# Antibody Fv edits against a Paenibacillus HPr domain-containing protein

The target is an HPr domain-containing protein from Paenibacillus: MRKESLTVRRQGFHVILAKQFTELAASFASEEIRVVWPARNIISDAKSILGVMALDVSAGDVLELTAEGPEEDRAVEALAALWSEHG

The starting Fv, with heavy (HC) and light (LC) chains each numbered sequentially: VH: QVQLVESGGGVVRPGRSLRLSCAASGFRRSRITMNWVRQAPGKGLEWVAYIDTSDGEKYYRDSVKGRFTISRDDSKNTLYLQMNSLRTEDTAVYYCARALDFEITPDEHAFGIYVWGLGTTVTVSS VL: DIVMTQSPLSLSVTPGEPASISCRSSQSLLLSAGYIGLDWYLQKPGHSPQLLIYLDSDRFSGVPDRFSGSGSGTEYTLKISRVEAEDVGVYYCMQGTQLPLTFGQGTKLEIK

The predicted pose of the binder on its target:
Amino acid sequence: MRKESLTVRRQGFHVILAKQFTELAASFASEEIRVVWPARNIISDAKSILGVMALDVSAGDVLELTAEGPEEDRAVEALAALWSEHG
Amino acid sequence: QVQLVESGGGVVRPGRSLRLSCAASGFRRSRITMNWVRQAPGKGLEWVAYIDTSDGEKYYRDSVKGRFTISRDDSKNTLYLQMNSLRTEDTAVYYCARALDFEITPDEHAFGIYVWGLGTTVTVSS
Amino acid sequence: DIVMTQSPLSLSVTPGEPASISCRSSQSLLLSAGYIGLDWYLQKPGHSPQLLIYLDSDRFSGVPDRFSGSGSGTEYTLKISRVEAEDVGVYYCMQGTQLPLTFGQGTKLEIK
Repeated sequence: MRKESLTVRRQGFHVILAKQFTELAASFASEEIRVVWPARNIISDAKSILGVMALDVSAGDVLELTAEGPEEDRAVEALAALWSEHG
Repeated sequence: QVQLVESGGGVVRPGRSLRLSCAASGFRRSRITMNWVRQAPGKGLEWVAYIDTSDGEKYYRDSVKGRFTISRDDSKNTLYLQMNSLRTEDTAVYYCARALDFEITPDEHAFGIYVWGLGTTVTVSS
Repeated sequence: DIVMTQSPLSLSVTPGEPASISCRSSQSLLLSAGYIGLDWYLQKPGHSPQLLIYLDSDRFSGVPDRFSGSGSGTEYTLKISRVEAEDVGVYYCMQGTQLPLTFGQGTKLEIK
């Protein structure tokens, strides 16, 4: 299992970012990918638009991205890159 | 993780009052609205009211305006529906429901109800 | 108020066969960037409603991919590619674009 921290710098998962993020996550069909909010003990499916938006995170919150599967490293790297540009 | 549990239903005569409660979390500054949706026996679903958790604004269907009041107590994580001047047509199962506001633009909203409580039954009869 | 009209109101399906439920809105549910504010719910006998499809075509978590939603203009369709016994219940569409939020009348799905 691969993990990486995501710091929320902007508005979090508004609908446009949520769509981009979850579509990219879904392209990794064999991987189980989750967004975890450790401070609130909430886990969401990274492939679900509603799931990530319902976290309702804002600037300053820290999330944990996890992926498990044959391409877990590629999945985390791709999603972290998207996050660094838009998150 | 988030559970919605309603209480306060019962059998009352027309003109009387009831207060429904819903144990819920997530009332603070969020894209979440808390809603009441009802279902009369053998009938379909009917939205009743919501409160926007970000600014506290309240909205009601026309048939309950002036009689019903939605409110929240953040210290208790509880949603309320105060139902006054009850009528026989208010007889229904009342669901507490959590909806996401997708907020397509600041002026365009799409709401989706994604958590439903178990419901509490209100019967108004003479 | 936006009126939501479902058809059929009742549907009897042989297990393994497809099913299609239509919903018509009195106004377009189209929003900016192509988003459509239409949901589908299932209420199984004796249970609370549960979300199936939101934003017209997105499946809620845990919903099987045999369920799909589509639509345009004022017409929306829920399709079940192969009906299973667990799909029995009443299906509702809902528009989420304007207050009051409004539901269709429901479509009861039964197994033949």

All structures and binding effects described here are computed, and none has been measured.

## LC Tyr54Lys

Problem: Framework residue LC Tyr54 rests against target Leu50 and hydrogen-bonds to its backbone. In which direction does Tyr54Lys push predicted binding?

Solution: Sharply downward. The mutant cannot be placed reliably on the target. A positive charge may be unwelcome beside this hydrophobic helix.

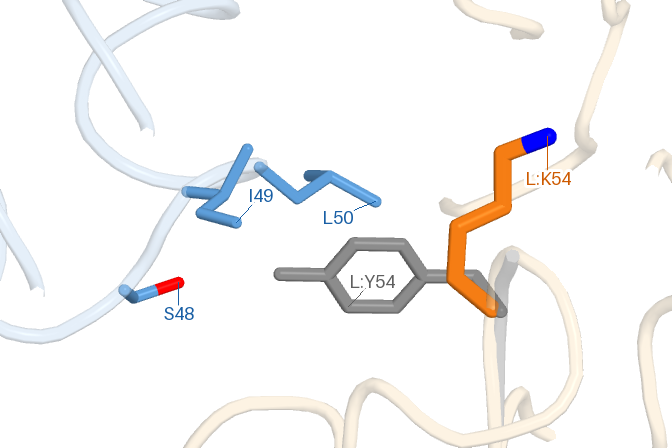
LC Tyr54Lys is overlaid on the parent pose, with the old side chain gray, the new one orange, and target Ser48, Ile49 and Leu50 blue. Each close-up shows one of several predicted models, with close polar atoms joined by dashes; only those that persist from model to model count as bonds in the text.

## HC Tyr114Leu

Problem: HC Tyr114, in CDR-H3, covers target Leu50 and Ala54. Is Tyr114Leu predicted to be beneficial, detrimental or neutral?

Solution: Strongly detrimental. No dependable binding arrangement emerges. Leucine is hydrophobic but probably cannot replace the broad face of a ring.

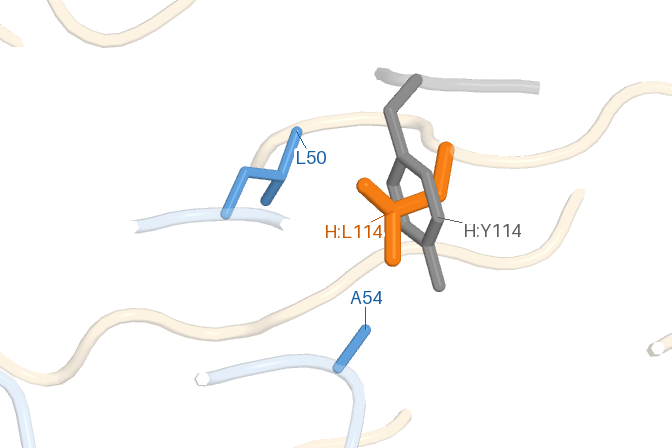
HC Tyr114Leu is shown with target Leu50 and Ala54.

## HC Arg31Lys

Problem: HC Arg31, in CDR-H1, hydrogen-bonds to the target's Gln11 backbone and holds target Asp56 through a salt bridge and a backbone hydrogen bond. Does Arg31Lys leave predicted affinity intact?

Solution: Yes, roughly, though the edit is not kept. Lysine retains only the salt bridge, suggesting that positive charge is enough in this setting.

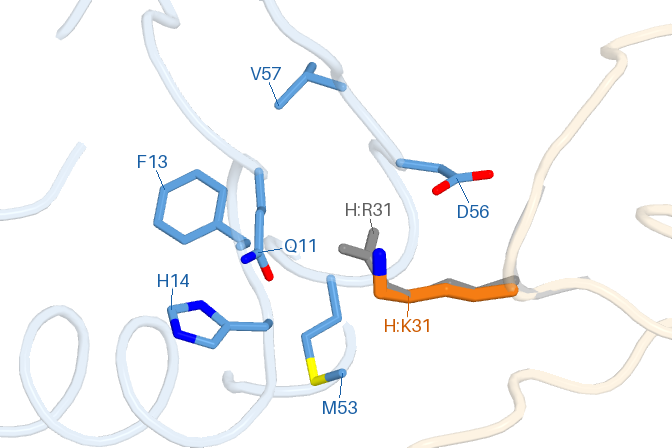
HC Arg31Lys is shown with target Gln11, His14, Met53 and Asp56.

## LC Tyr54Glu

Problem: LC Tyr54 meets target Leu50 through packing and a hydrogen bond. Which way does Tyr54Glu move modelled binding?

Solution: It stays about level, and the parent sequence stands. Glutamate loses the hydrogen bond but still touches Leu50. New contacts may compensate: HC Gln1 bonds to the target's Ile43 backbone, while LC Leu55 and Asp58 meet target Ile49 and Ser48, respectively. The position apparently tolerates negative charge better than positive.

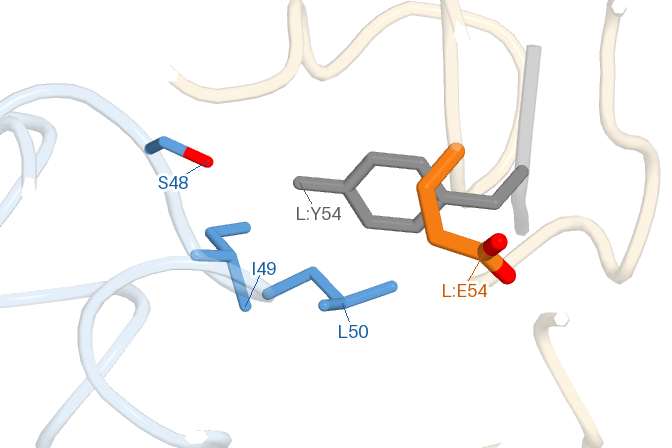
LC Tyr54Glu is shown with target Ser48, Ile49 and Leu50.

## LC Tyr35Lys

Problem: LC Tyr35, in CDR-L1, leans on target Val15. Which prediction fits Tyr35Lys: beneficial, detrimental or neutral?

Solution: Detrimental, by a wide margin. The mutant's placement becomes uncertain. Lysine likely covers valine poorly and may be repelled by nearby target Lys19.

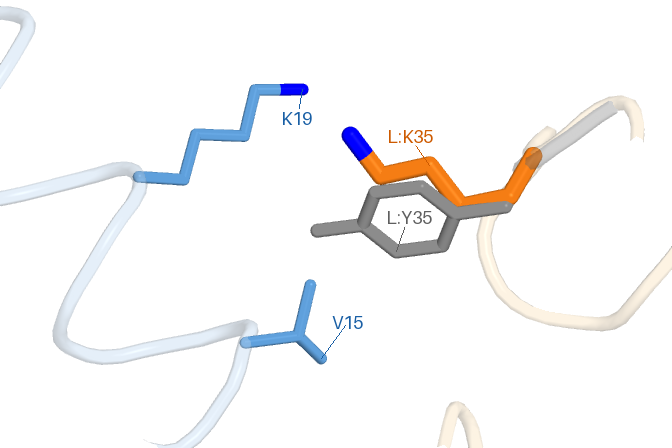
LC Tyr35Lys is overlaid on the parent pose beside target Val15 and Lys19.

## HC Phe102Met

Problem: HC Phe102, in CDR-H3, presses against target Leu50 and Met53. Does computed affinity survive Phe102Met?

Solution: No, it drops steeply, and no convincing complex is modelled. This patch may need a rigid ring, which flexible methionine cannot imitate.

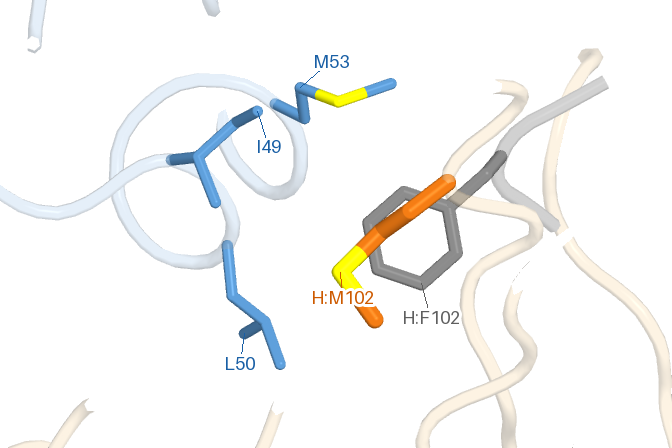
HC Phe102Met is shown with target Ile49, Leu50 and Met53.

## HC Gly112Thr

Problem: HC Gly112, in CDR-H3, makes no consistent contact with the target. In which direction does Gly112Thr push predicted binding?

Solution: Upward, and this mutant becomes the parent sequence. Threonine reaches target Leu50, plausibly adding nonpolar contact while steadying the loop.

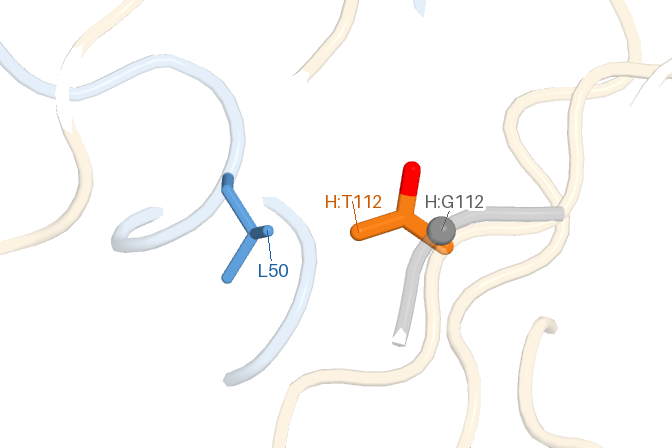
HC Gly112Thr is shown with target Leu50.

## HC Arg29Asn

Problem: HC Arg29, in CDR-H1, only grazes target Asp56. Is Arg29Asn computed to be beneficial, detrimental or neutral?

Solution: Neutral, so arginine stays. Asparagine touches Asp56 just as lightly, suggesting that neither side chain contributes much in this loop arrangement.

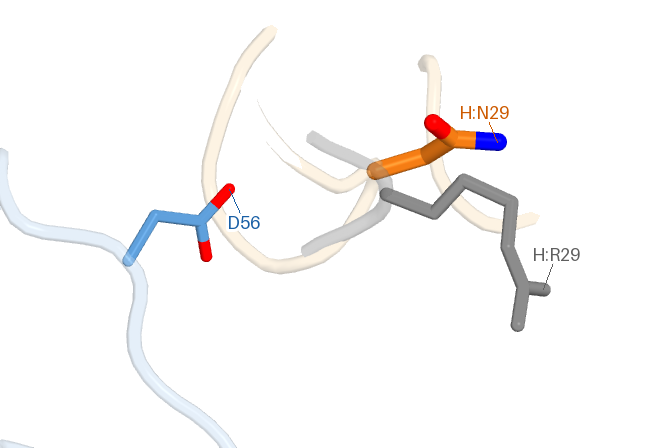
HC Arg29Asn is shown with target Asp56.

## LC Tyr35Phe

Problem: The ring of LC Tyr35 lies against target Val15. Does Tyr35Phe leave predicted affinity unchanged?

Solution: No, it increases, and the edit joins HC Gly112Thr in the parent sequence. Phenylalanine contacts target Val15, Lys19 and Ile49. HC Phe102 also reaches Val15 and Ile49, and the HC Ser30 backbone bonds to target Asp56. Given the lysine result, the site seems to favor a nonpolar ring, which may settle better without a hydroxyl.

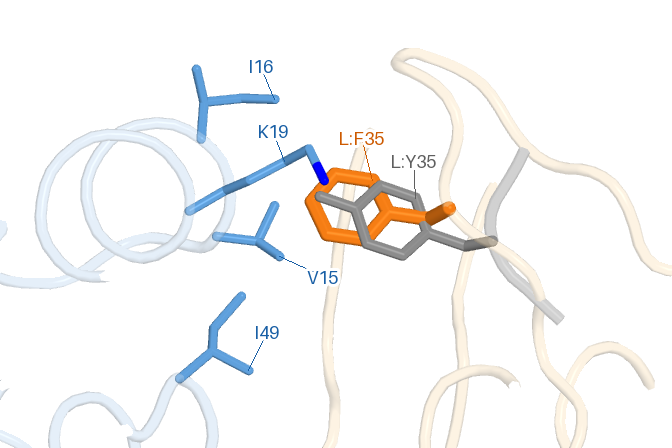
LC Tyr35Phe is shown with target Val15, Ile16, Lys19 and Ile49.

## HC Arg28Phe

Problem: HC Arg28, in CDR-H1, brushes target Ile42, Ala54, Leu55 and Asp56. Where does Arg28Phe take modelled binding?

Solution: Almost nowhere, and the edit is set aside. Phenylalanine finds no lasting partner, although the HC Arg31 backbone gains a hydrogen bond to target Asp56. Arginine's faint contacts appear dispensable.

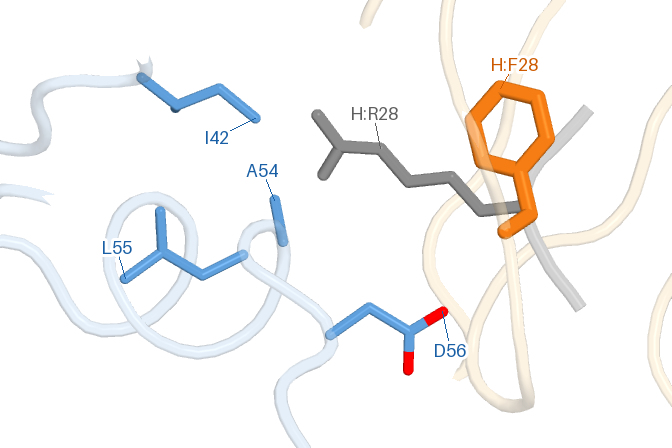
HC Arg28Phe is shown with target Ile42, Ala54, Leu55 and Asp56.

## HC Tyr114Trp

Problem: In the current parent sequence, HC Tyr114 sits on target Leu50. Which prediction fits Tyr114Trp: beneficial, detrimental or neutral?

Solution: Neutral, so tyrosine remains. Tryptophan spans target Leu50 and Ala54, while HC Arg29 comes near the similarly charged target Arg40. Either aromatic side chain seems able to cover this helix.

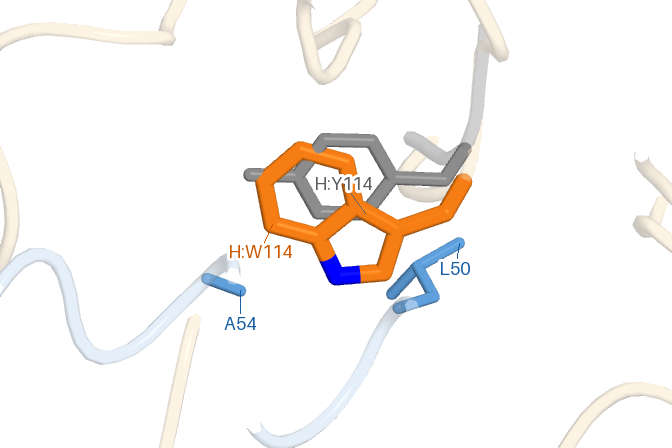
HC Tyr114Trp is shown with target Leu50 and Ala54.

## HC Ser30Gly

Problem: HC Ser30, in CDR-H1, hydrogen-bonds to target Asp56 through both side chain and backbone. Does Ser30Gly preserve computed affinity?

Solution: Yes, approximately, and the parent sequence is unchanged. Glycine loses both bonds and merely skims Asp56. Those bonds may add little over bonds to water.

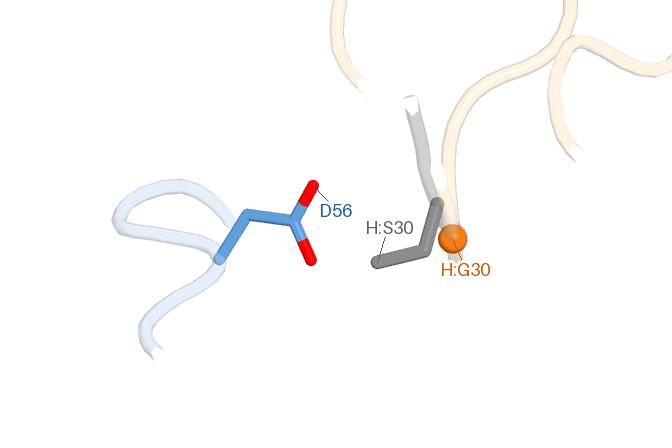
HC Ser30Gly is shown with target Asp56.

## HC Tyr114Val

Problem: HC Tyr114 rests on target Leu50. In which direction does Tyr114Val push predicted binding?

Solution: Downward. Valine still touches Leu50 and LC Phe35 gains target Ile16, but HC Phe102 loses target Ile49 and LC Tyr54 loses a hydrogen bond to target Ser48. Together with the leucine and tryptophan mutants, this suggests that a ring here supports neighboring contacts.

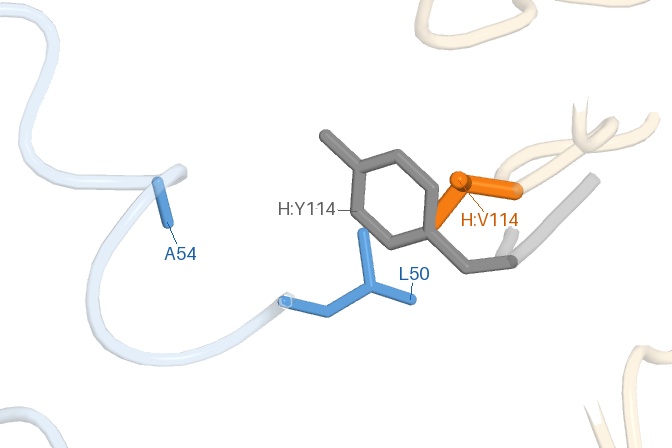
HC Tyr114Val is shown with target Leu50 and Ala54.

## HC Arg28Gly

Problem: HC Arg28 makes only glancing contact with target Ile42, Ala54, Leu55 and Asp56. Is Arg28Gly predicted to be beneficial, detrimental or neutral?

Solution: Beneficial, and the edit enters the parent sequence. Glycine hardly reaches target Asp56, but HC Arg29 now bonds to that residue through its backbone and forms a salt bridge with target Asp61, despite approaching target Arg40. Phenylalanine removed the same charge without benefit, so glycine's small size or flexibility probably lets the loop resettle.

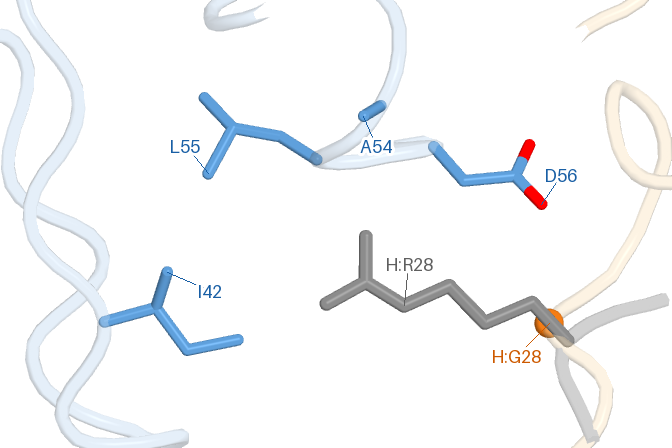
HC Arg28Gly is shown with target Ile42, Ala54, Leu55 and Asp56.

## HC Asp101Val

Problem: HC Asp101, in CDR-H3, has only marginal contact with target Met53. Does Asp101Val leave modelled affinity intact?

Solution: No, it falls sharply. Valine's contact with Met53 is equally faint. LC Phe35 picks up target Ile49, but HC Arg31 loses its bond to the target's Gln11 backbone and its packing against target His14 and Met53. The local contacts do not explain this; aspartate may help organize the HC loops.

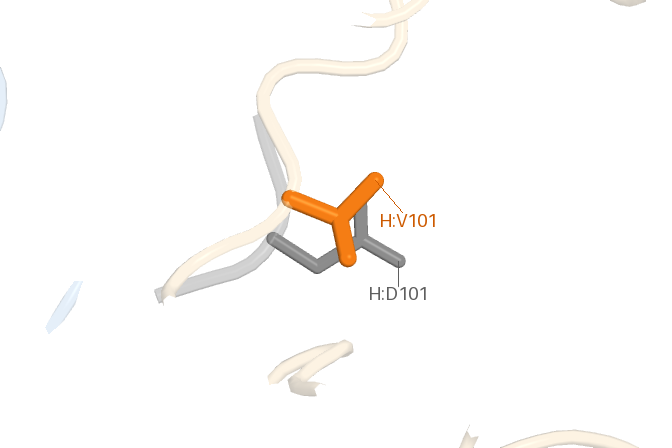
HC Asp101Val is shown with no target residue near enough to draw.

## The resulting design

The best design combines HC Arg28Gly/Gly112Thr with LC Tyr35Phe. It ranks far above the start in predicted binding, and its interface is modelled with confidence.

Its sequence is: VH: QVQLVESGGGVVRPGRSLRLSCAASGFGRSRITMNWVRQAPGKGLEWVAYIDTSDGEKYYRDSVKGRFTISRDDSKNTLYLQMNSLRTEDTAVYYCARALDFEITPDEHAFTIYVWGLGTTVTVSS VL: DIVMTQSPLSLSVTPGEPASISCRSSQSLLLSAGFIGLDWYLQKPGHSPQLLIYLDSDRFSGVPDRFSGSGSGTEYTLKISRVEAEDVGVYYCMQGTQLPLTFGQGTKLEIK

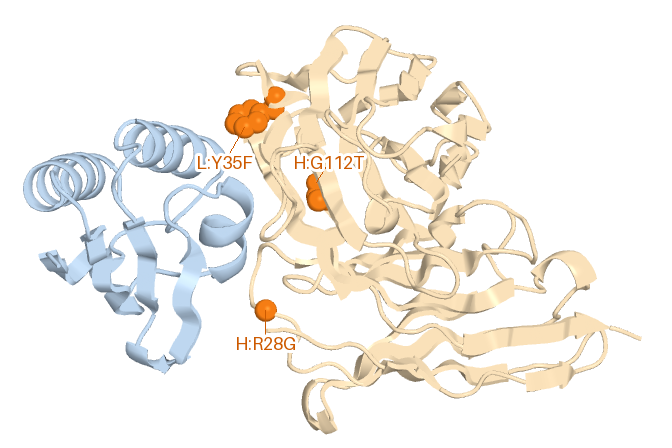
The whole complex is shown with the target pale blue, the binder pale orange and the side chains that differ from the start as orange spheres.

## What does this target want from a binder?

The predictions favor hydrophobic cover over the target's helical Val15, Leu50, Met53 and Ala54. Rings do best at the central positions tested: phenylalanine at HC 102 and LC 35, and tyrosine or tryptophan at HC 114. HC Leu100, HC Ile104 and LC Phe60 add packing but are untested. Threonine is preferred to glycine at HC 112, and LC 54 accepts tyrosine or glutamate.

Around target Asp56 and Asp61, the models favor positive partners: arginine or lysine at HC 31, and HC Arg29, which engages when HC 28 is glycine. HC 30 tolerates losing its side chain.

The predictions argue against lysine at LC 35 or 54, against nonaromatic replacements at HC 102 or 114, and against valine in place of HC Asp101, however little that residue touches the target.